The target was a cupin from Aquificota, with this sequence: MAQVVSTQEREFSPLSPTKKVLLNQEGLRSILFCLKEGQRIPLHTSPYRVITLVLSGRGMFFLGSEENSVELKEGDYVFYERQEPHGFYALEDMVVLAFVF

The starting binder was a nanobody (VHH), numbered sequentially along its chain: AVQLQASGGGFVQPGGSLRLSCAASGFTQPIDNGGWFRQAPGKEREFVSYIDEFGFVKYYEDSVKGRFTISRDNSKNTVYLQMNSLRAEDTATYYCAALVFLVMSDDFEFEIYWGQGTQVTVSS

Backbone model:
Amino acid sequence: MAQVVSTQEREFSPLSPTKKVLLNQEGLRSILFCLKEGQRIPLHTSPYRVITLVLSGRGMFFLGSEENSVELKEGDYVFYERQEPHGFYALEDMVVLAFVF
Amino acid sequence: AVQLQASGGGFVQPGGSLRLSCAASGFTQPIDNGGWFRQAPGKEREFVSYIDEFGFVKYYEDSVKGRFTISRDNSKNTVYLQMNSLRAEDTATYYCAALVFLVMSDDFEFEIYWGQGTQVTVSS
């Protein structure tokens, strides 16, 4: 059965990125991240594939290492394979939608 | 046990300076992000300053910009707040907070730990 999910409830925190699970089904999660300028999701790995899509703002997205990064802006996304190290940091206030599958 | 110990508060005249310290113990790694909050009597706890894991990104509440400087020493797992040009409205209990990034096999979480407060009193 289809579910309608909104990304419009965006909450930022001065101490940390916020993380809100929007959809959680077997084999699929969607997660909304809100980051103030300069906040980051540190480099880490996951047993799942990950797509990260910038909904607002811009940031640097790690591609396997912190030394290998690319700037993404609204409308851009990146796909990460299983166990591929990834993370990102905000160059300005940024909203990111992640799909983990 | 994980603990945050805030210290360095005291009495100071307007225009004076204080340096707060937040020493973290019992953690298996340096804290990721550090922060300071303050609470005056009868008021809600408010954000003061934040510093990232590496000390590169720093953020300040507007009322303290240019007067307060946050820093850290990861070899001591300690975060500092240098408070200059203090004003009566800076009088509050100051609380440090630490953010720890926890990676699990299939997810991650941010956990926030709070220290006990240290009193700052600015009065002529």

All structures and binding outcomes here were predicted from modelled interfaces, not measured.

## Step 1: Position 57

Swapping valine 57 to phenylalanine in the binder's CDR2 loop was predicted to strengthen binding. Valine had rested against the target's Gly38 alone, whereas the ring also reached Glu37 and Tyr89, and binder Tyr50 gained a hydrogen bond to the Glu37 backbone. Glycine leaves the neighbouring backbone exposed, which probably suited a broad, flat side chain. This became the working design.

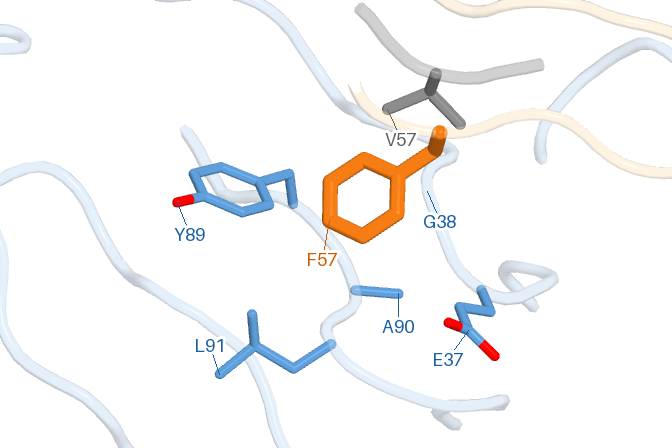
Valine 57 (gray) to phenylalanine (orange), with target Glu37, Gly38 and Tyr89 (blue). In every panel, a dashed line is a polar contact in that particular model; the description keeps to bonds found in a majority of the models.

## Step 2: Positions 32 and 99

Aspartate 32 to glutamate in CDR1 and leucine 99 to valine in CDR3 were together expected to help, and both were kept. Val99 added target Leu15 to the existing contact with Ser16, and binder Ala97 and Trp114 also settled against Leu15. Glu32 only grazed target Arg40 and Pro42. Closer hydrophobic packing may have outweighed the loss of the recent Tyr50 hydrogen bond and Phe57's contact with target Tyr89, but neither swap could be credited alone.

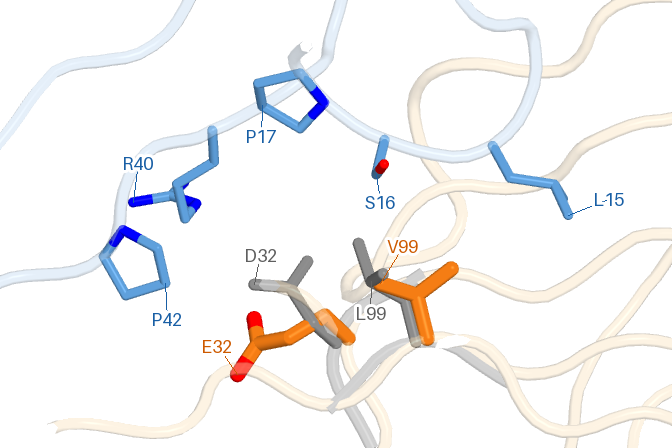
Leucine 99 to valine and aspartate 32 to glutamate, with target Leu15, Ser16, Arg40 and Pro42.

## Step 3: Positions 107 and 110

With aspartate 107 to glycine and phenylalanine 110 to leucine, both in CDR3, the modelled interaction got weaker. Glycine gave up the salt bridges to target Lys19 and Arg29. Leucine held on to target Pro17 but lost Ser16, Ile41 and Pro42. Either loss could have mattered, and the working design stayed as it was.

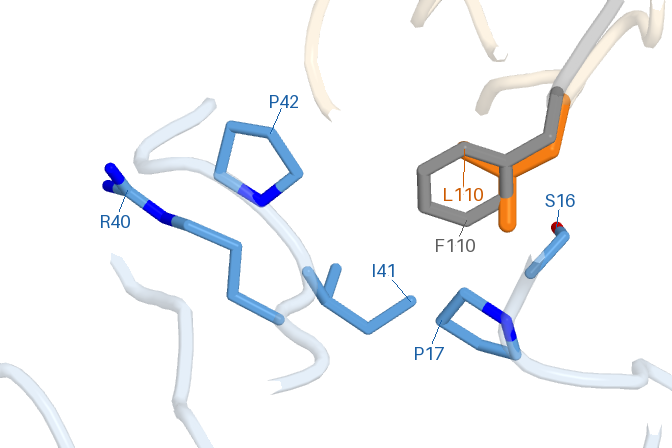
Phenylalanine 110 to leucine, with target Ser16, Pro17, Ile41 and Pro42.

## Step 4: Positions 32, 105 and 107

Combining glutamate 32 to aspartate, serine 105 to glycine and aspartate 107 to lysine was expected to hurt. Lys107 put a positive charge near target Arg29, where aspartate had paired with both Arg29 and Lys19. The shorter residues at 32 and 105 lost only faint contacts, and binder Phe57 slipped off target Glu37. Charge repulsion was a plausible cause, though it was not isolated. None of the swaps was kept.

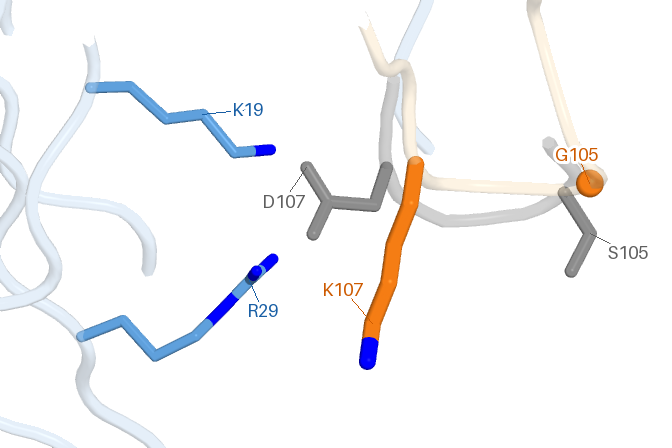
Aspartate 107 to lysine and serine 105 to glycine, with target Lys19 and Arg29.

## Step 5: Positions 99 and 107

Valine 99 to methionine, paired with aspartate 107 to glycine, made the nanobody less likely to bind, by the model. Methionine touched target Ser16 but no longer Leu15, and glycine again removed the salt bridges to Lys19 and Arg29. Binder Phe57 regained target Tyr89, apparently too little to compensate, and the pair was dropped.

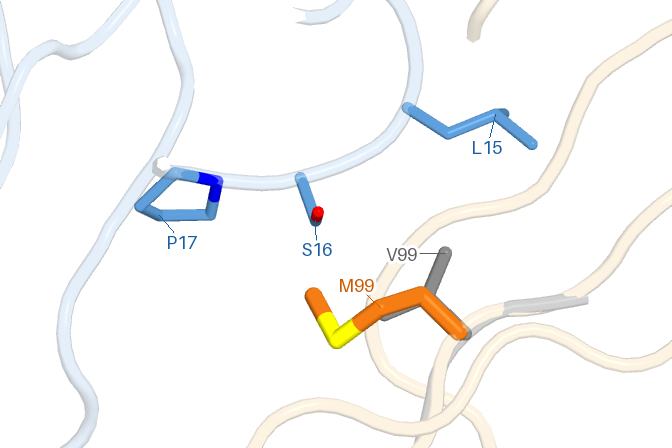
Valine 99 to methionine, with target Leu15, Ser16 and Pro17.

## Step 6: Position 110

On its own, phenylalanine 110 to leucine was predicted to weaken binding. The ring had spanned target Ser16, Pro17, Ile41 and Pro42, while leucine reached only Pro17. A restored hydrogen bond from binder Tyr50 to the target's Glu37 backbone did not offset this. Both side chains are hydrophobic, so the ring's breadth was probably what counted. Phe110 stayed.

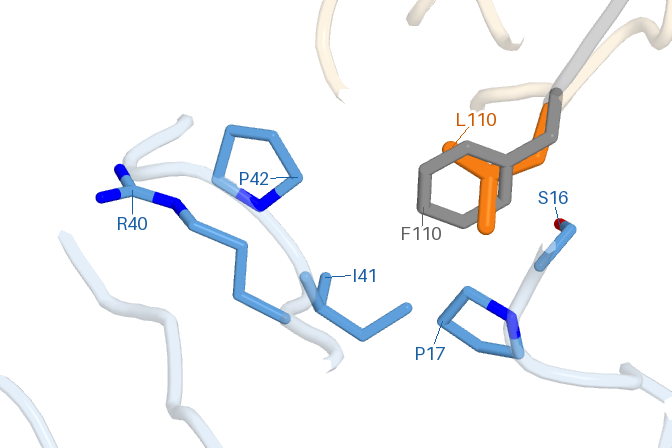
Phenylalanine 110 to leucine, beside target Ser16, Pro17, Ile41 and Pro42.

## Step 7: Position 54

Changing phenylalanine 54 to glutamate in CDR2 left predicted binding about the same. Phenylalanine had only brushed target Arg40, so there was little to lose, and glutamate found no lasting contact. An acid placed near an arginine does not necessarily form a salt bridge. The working design kept Phe54.

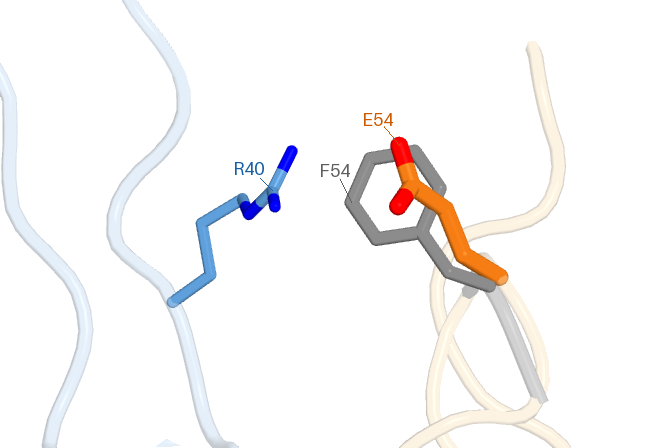
Phenylalanine 54 to glutamate, with target Arg40.

## Step 8: Positions 54 and 57

The variant carrying phenylalanine 54 to tryptophan and phenylalanine 57 to leucine was expected to be a weaker binder and was set aside. Tryptophan skimmed target Arg40 much as phenylalanine had. Leu57 lost target Glu37 and kept only Gly38, like the original valine. That resemblance pointed to position 57, although a cost from tryptophan could not be excluded.

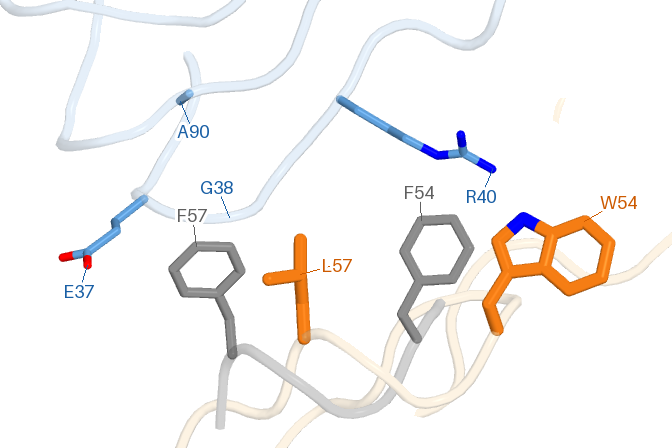
Phenylalanine 57 to leucine and phenylalanine 54 to tryptophan, with target Glu37, Gly38 and Arg40.

## Step 9: Positions 32, 106 and 107

After glutamate 32 to proline, aspartate 106 to tyrosine and aspartate 107 to serine, the modelled interaction got much weaker. Tyr106 still lay against target Pro47 and Tyr48, but the backbone hydrogen bond to Arg29 was gone. Ser107 traded the salt bridges for a glancing touch on target Lys19. Pro32 made no stable contact, and its neighbour Asn33 lost a hydrogen bond to the target's Leu15 backbone.

Removing adjacent acids from a positively charged patch probably hurt, and proline may also have distorted CDR1. All three swaps were discarded.

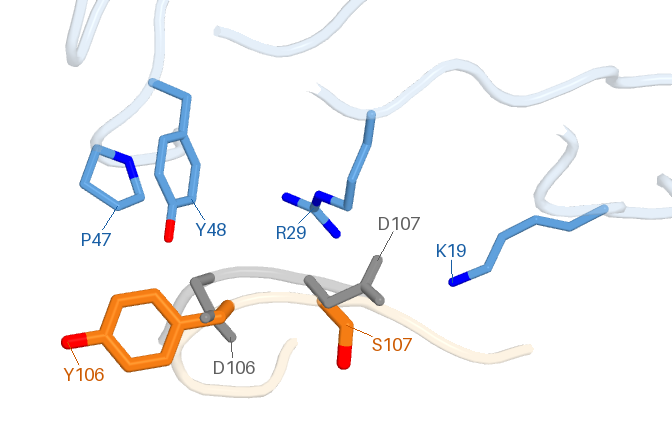
Aspartate 106 to tyrosine and aspartate 107 to serine, with target Lys19, Arg29, Pro47 and Tyr48.

## Step 10: Position 53

Glutamate 53 to histidine in CDR2 was expected to give a stronger binder. Glutamate had formed a salt bridge with target Arg40, whereas histidine both hydrogen-bonded to the arginine and lay against it. Nearby, binder Asp52 gained contact with target Gly38 and a hydrogen bond to Tyr89, which binder Phe54 now also touched.

Some contacts with target Pro14 and Leu15 were lost, but a better-seated CDR2 seemed to be worth more than those and the salt bridge. His53 joined the working design.

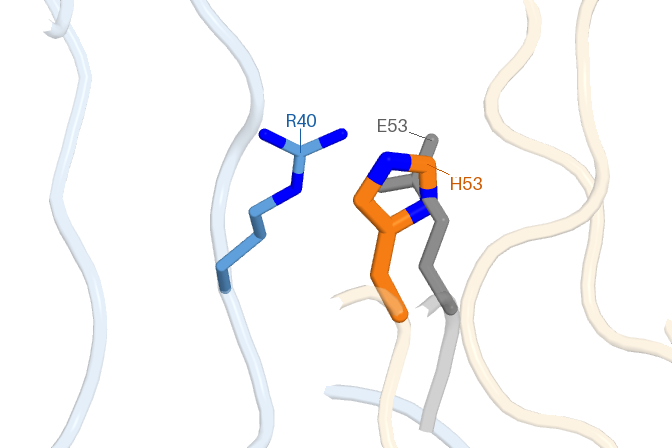
Glutamate 53 to histidine, with target Arg40.

## Step 11: Position 103

Valine 103 to glutamate in CDR3 was expected neither to help nor to hurt. Valine had made no lasting contact, while glutamate reached target His44 and hydrogen-bonded to the Thr45 backbone. The cost of drawing a charged group partly out of water may have cancelled that gain. The swap was not adopted at this step.

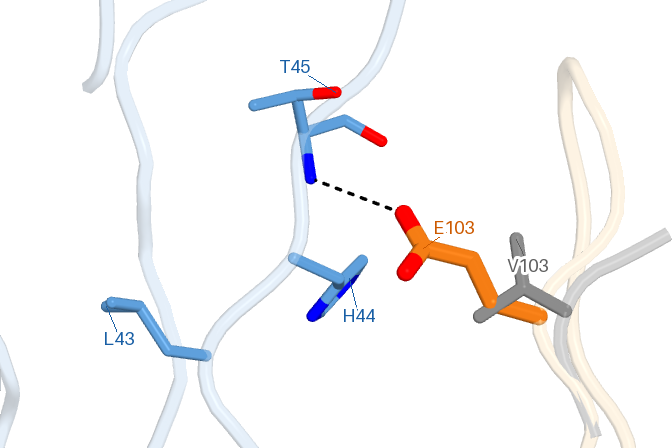
Valine 103 to glutamate, with target His44 and Thr45.

## Step 12: Positions 32, 57 and 108

Glutamate 32 to methionine, phenylalanine 57 to histidine and phenylalanine 108 to tyrosine together made the nanobody far less likely to bind, by the model. It could not be placed reliably on the target, so there were no new contacts to interpret.

In the working design, Glu32 had by now formed a salt bridge with target Arg40, and Phe57 covered target Glu37, Gly38, Tyr89 and Leu91. Binder Phe108 nestled among target Lys19, Phe33, Ile41 and His44, where an added hydroxyl might have fitted poorly. Any of the swaps could have been responsible, and none was retained.

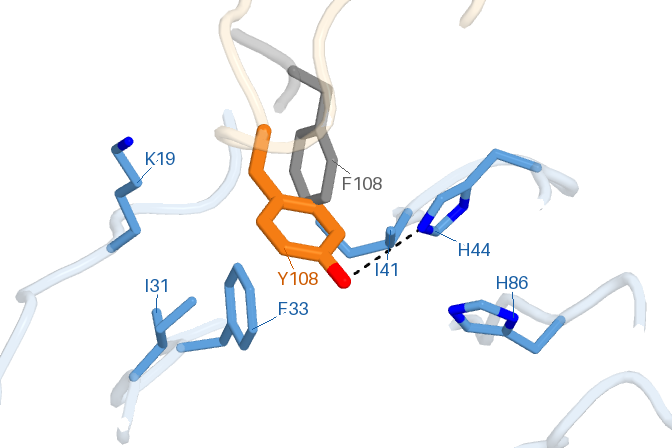
Phenylalanine 108 to tyrosine, with target Lys19, Phe33, Ile41 and His44.

## Step 13: Position 33

Asparagine 33 to proline in CDR1 was predicted to weaken binding. Asparagine's light contacts with target Leu15, Gly38 and Gln39 disappeared. Although some packing appeared elsewhere, binder Glu32 came away from target Pro42, and binder Phe108 stopped packing against target Lys19. Proline restricts the backbone and lacks an amide hydrogen, so it may have shifted the whole fit. Asn33 remained.

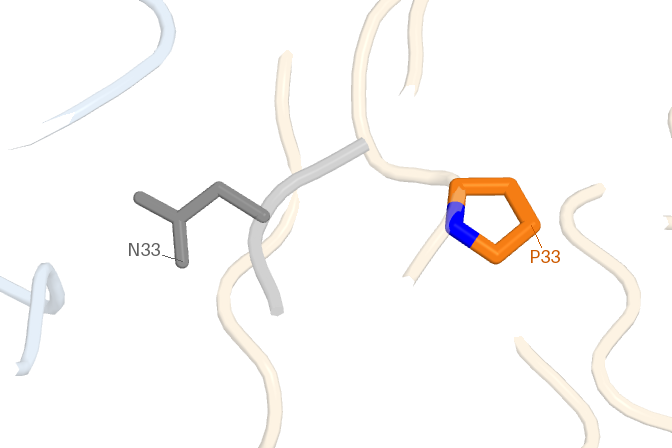
Asparagine 33 to proline, with the old binder laid onto the new pose and no target residue close enough to draw.

## Step 14: Position 30

With proline 30 to serine in CDR1, the modelled interaction was essentially unchanged. Neither residue made a persistent contact with the target, which probably explained the tolerance. The working design kept proline.

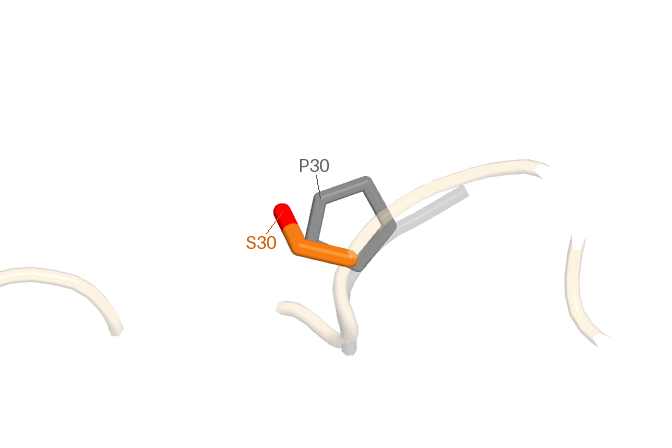
Proline 30 to serine, with no target residue near enough to show.

## Step 15: Position 52

Aspartate 52 to asparagine in CDR2 made little difference to predicted binding. Aspartate had touched target Gly38 and hydrogen-bonded to Tyr89, while asparagine bonded to the Gly38 backbone instead. Elsewhere, contacts were gained at target Pro14 and Leu15 and lost at Arg40, Pro42 and Tyr89. The exchange appeared roughly even, and Asp52 stayed.

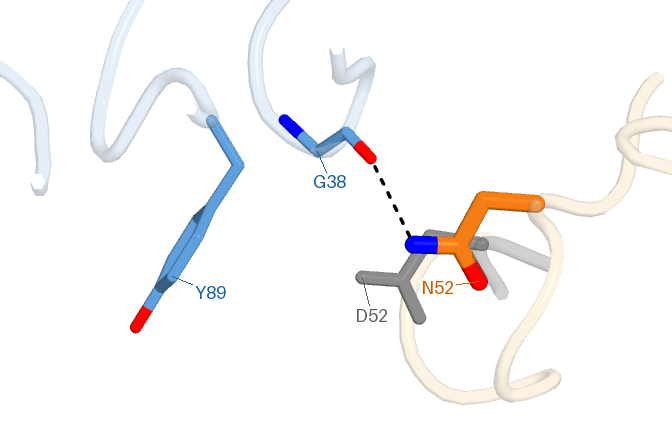
Aspartate 52 to asparagine, with target Gly38 and Tyr89.

## Step 16: Position 99

Tried alone, valine 99 to methionine was expected to hurt. As in step 5, methionine kept target Ser16 and lost Leu15. Despite gains by other residues at target Pro14 and Leu15, binder Phe108 and Phe110 lost their packing against target Lys19 and Pro42, respectively. The original leucine had also missed Leu15, suggesting that compact valine fitted this spot better than longer side chains. Val99 was retained.

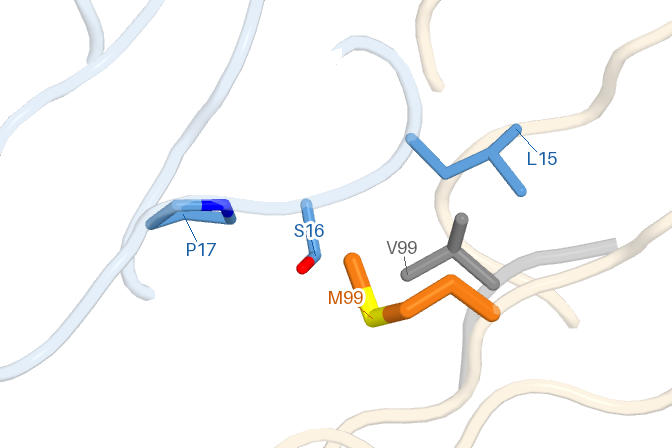
Valine 99 to methionine, beside target Leu15, Ser16 and Pro17.

## Step 17: Positions 29, 103 and 105

Glutamine 29 to tyrosine, valine 103 to glutamate and serine 105 to proline were jointly predicted to strengthen binding, and all entered the working design. None of the old residues had held a steady contact. In CDR3, Glu103 now met target His44 and Pro105 grazed target Pro47. In CDR1, Tyr29 stayed clear of the target, while Asn33 gained a hydrogen bond to the target's Gly38 backbone.

These contacts did not fully explain the result, since Glu103 alone had been neutral. Proline may have steadied the loop, but its effect was never isolated.

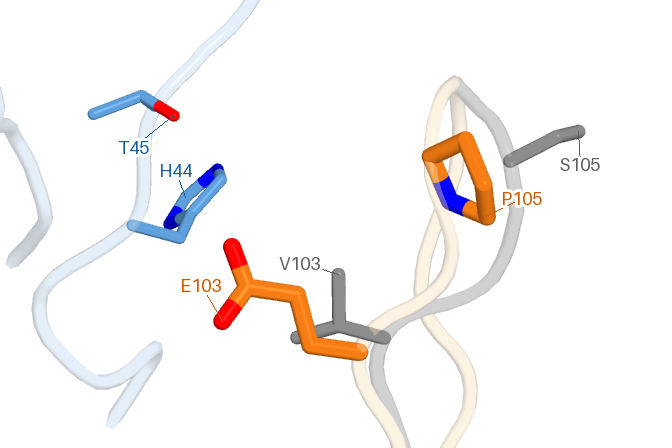
Valine 103 to glutamate and serine 105 to proline, with target His44 and Thr45.

## Step 18: Position 102

Leucine 102 to isoleucine in CDR3 left the nanobody about as likely to bind, by the model. Neither isomer engaged the target. Neighbouring Glu103 lost its contact with target His44, another hint that this contact contributed little. The swap was not carried forward.

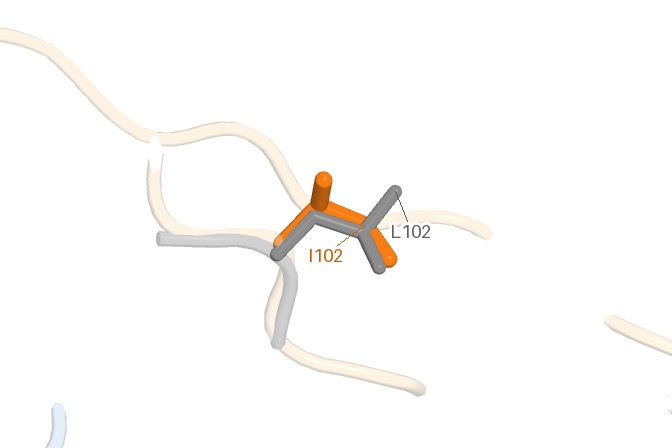
Leucine 102 to isoleucine, with no target residue close enough to draw.

## What the predictions favored

The best design overall was the working design from step 17: AVQLQASGGGFVQPGGSLRLSCAASGFTYPIENGGWFRQAPGKEREFVSYIDHFGFFKYYEDSVKGRFTISRDNSKNTVYLQMNSLRAEDTATYYCAAVVFLEMPDDFEFEIYWGQGTQVTVSS

It carried Tyr29, Glu32, His53, Phe57, Val99, Glu103 and Pro105 in place of the starting residues. Its interface was modelled with confidence, and it was expected to be a much stronger binder than the starting nanobody.

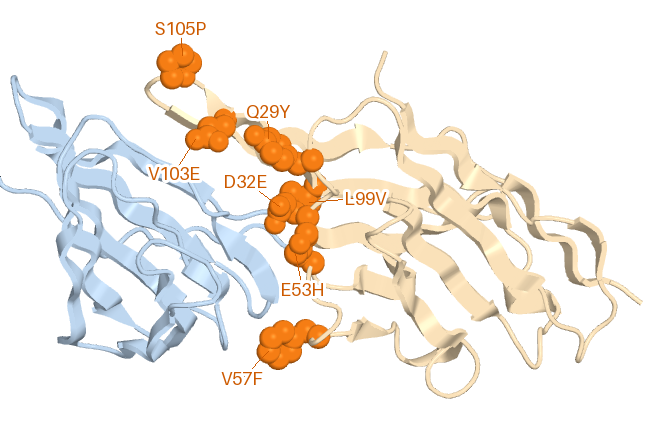
The whole final complex, with the target in pale blue, the binder in pale orange and the side chains that differ from the start as orange spheres.

In CDR3, the predictions favored aromatic rings flanked by acids. Phe110 spanned target Ser16, Pro17, Ile41 and Pro42, and Phe108 sat against target Lys19, Phe33, Ile41 and His44, though only Phe110 was tested alone. Binder Asp107 and Glu109 formed salt bridges with target Lys19. Every variant lacking Asp107 fared worse, but each carried other swaps too. Position 99 was best served by a small hydrophobic side chain against target Leu15, which binder Phe37, Tyr50 and Ile112 also touched.

In the other loops, the predictions favored phenylalanine at 57 over the target's Glu37, Gly38, Tyr89 and Leu91. They also preferred histidine to glutamate at 53 against target Arg40, with binder Glu32 supplying the salt bridge there. Positions 30, 52, 54 and 102 tolerated the single swaps tried.

The clearest things to avoid, by the model, were shrinking Phe110 to leucine, lengthening Val99 to methionine and putting proline at 33. The predictions also argued against a smaller aliphatic residue at 57 and, less directly, against removing or reversing the negative charge facing the target's Lys19 and Arg29.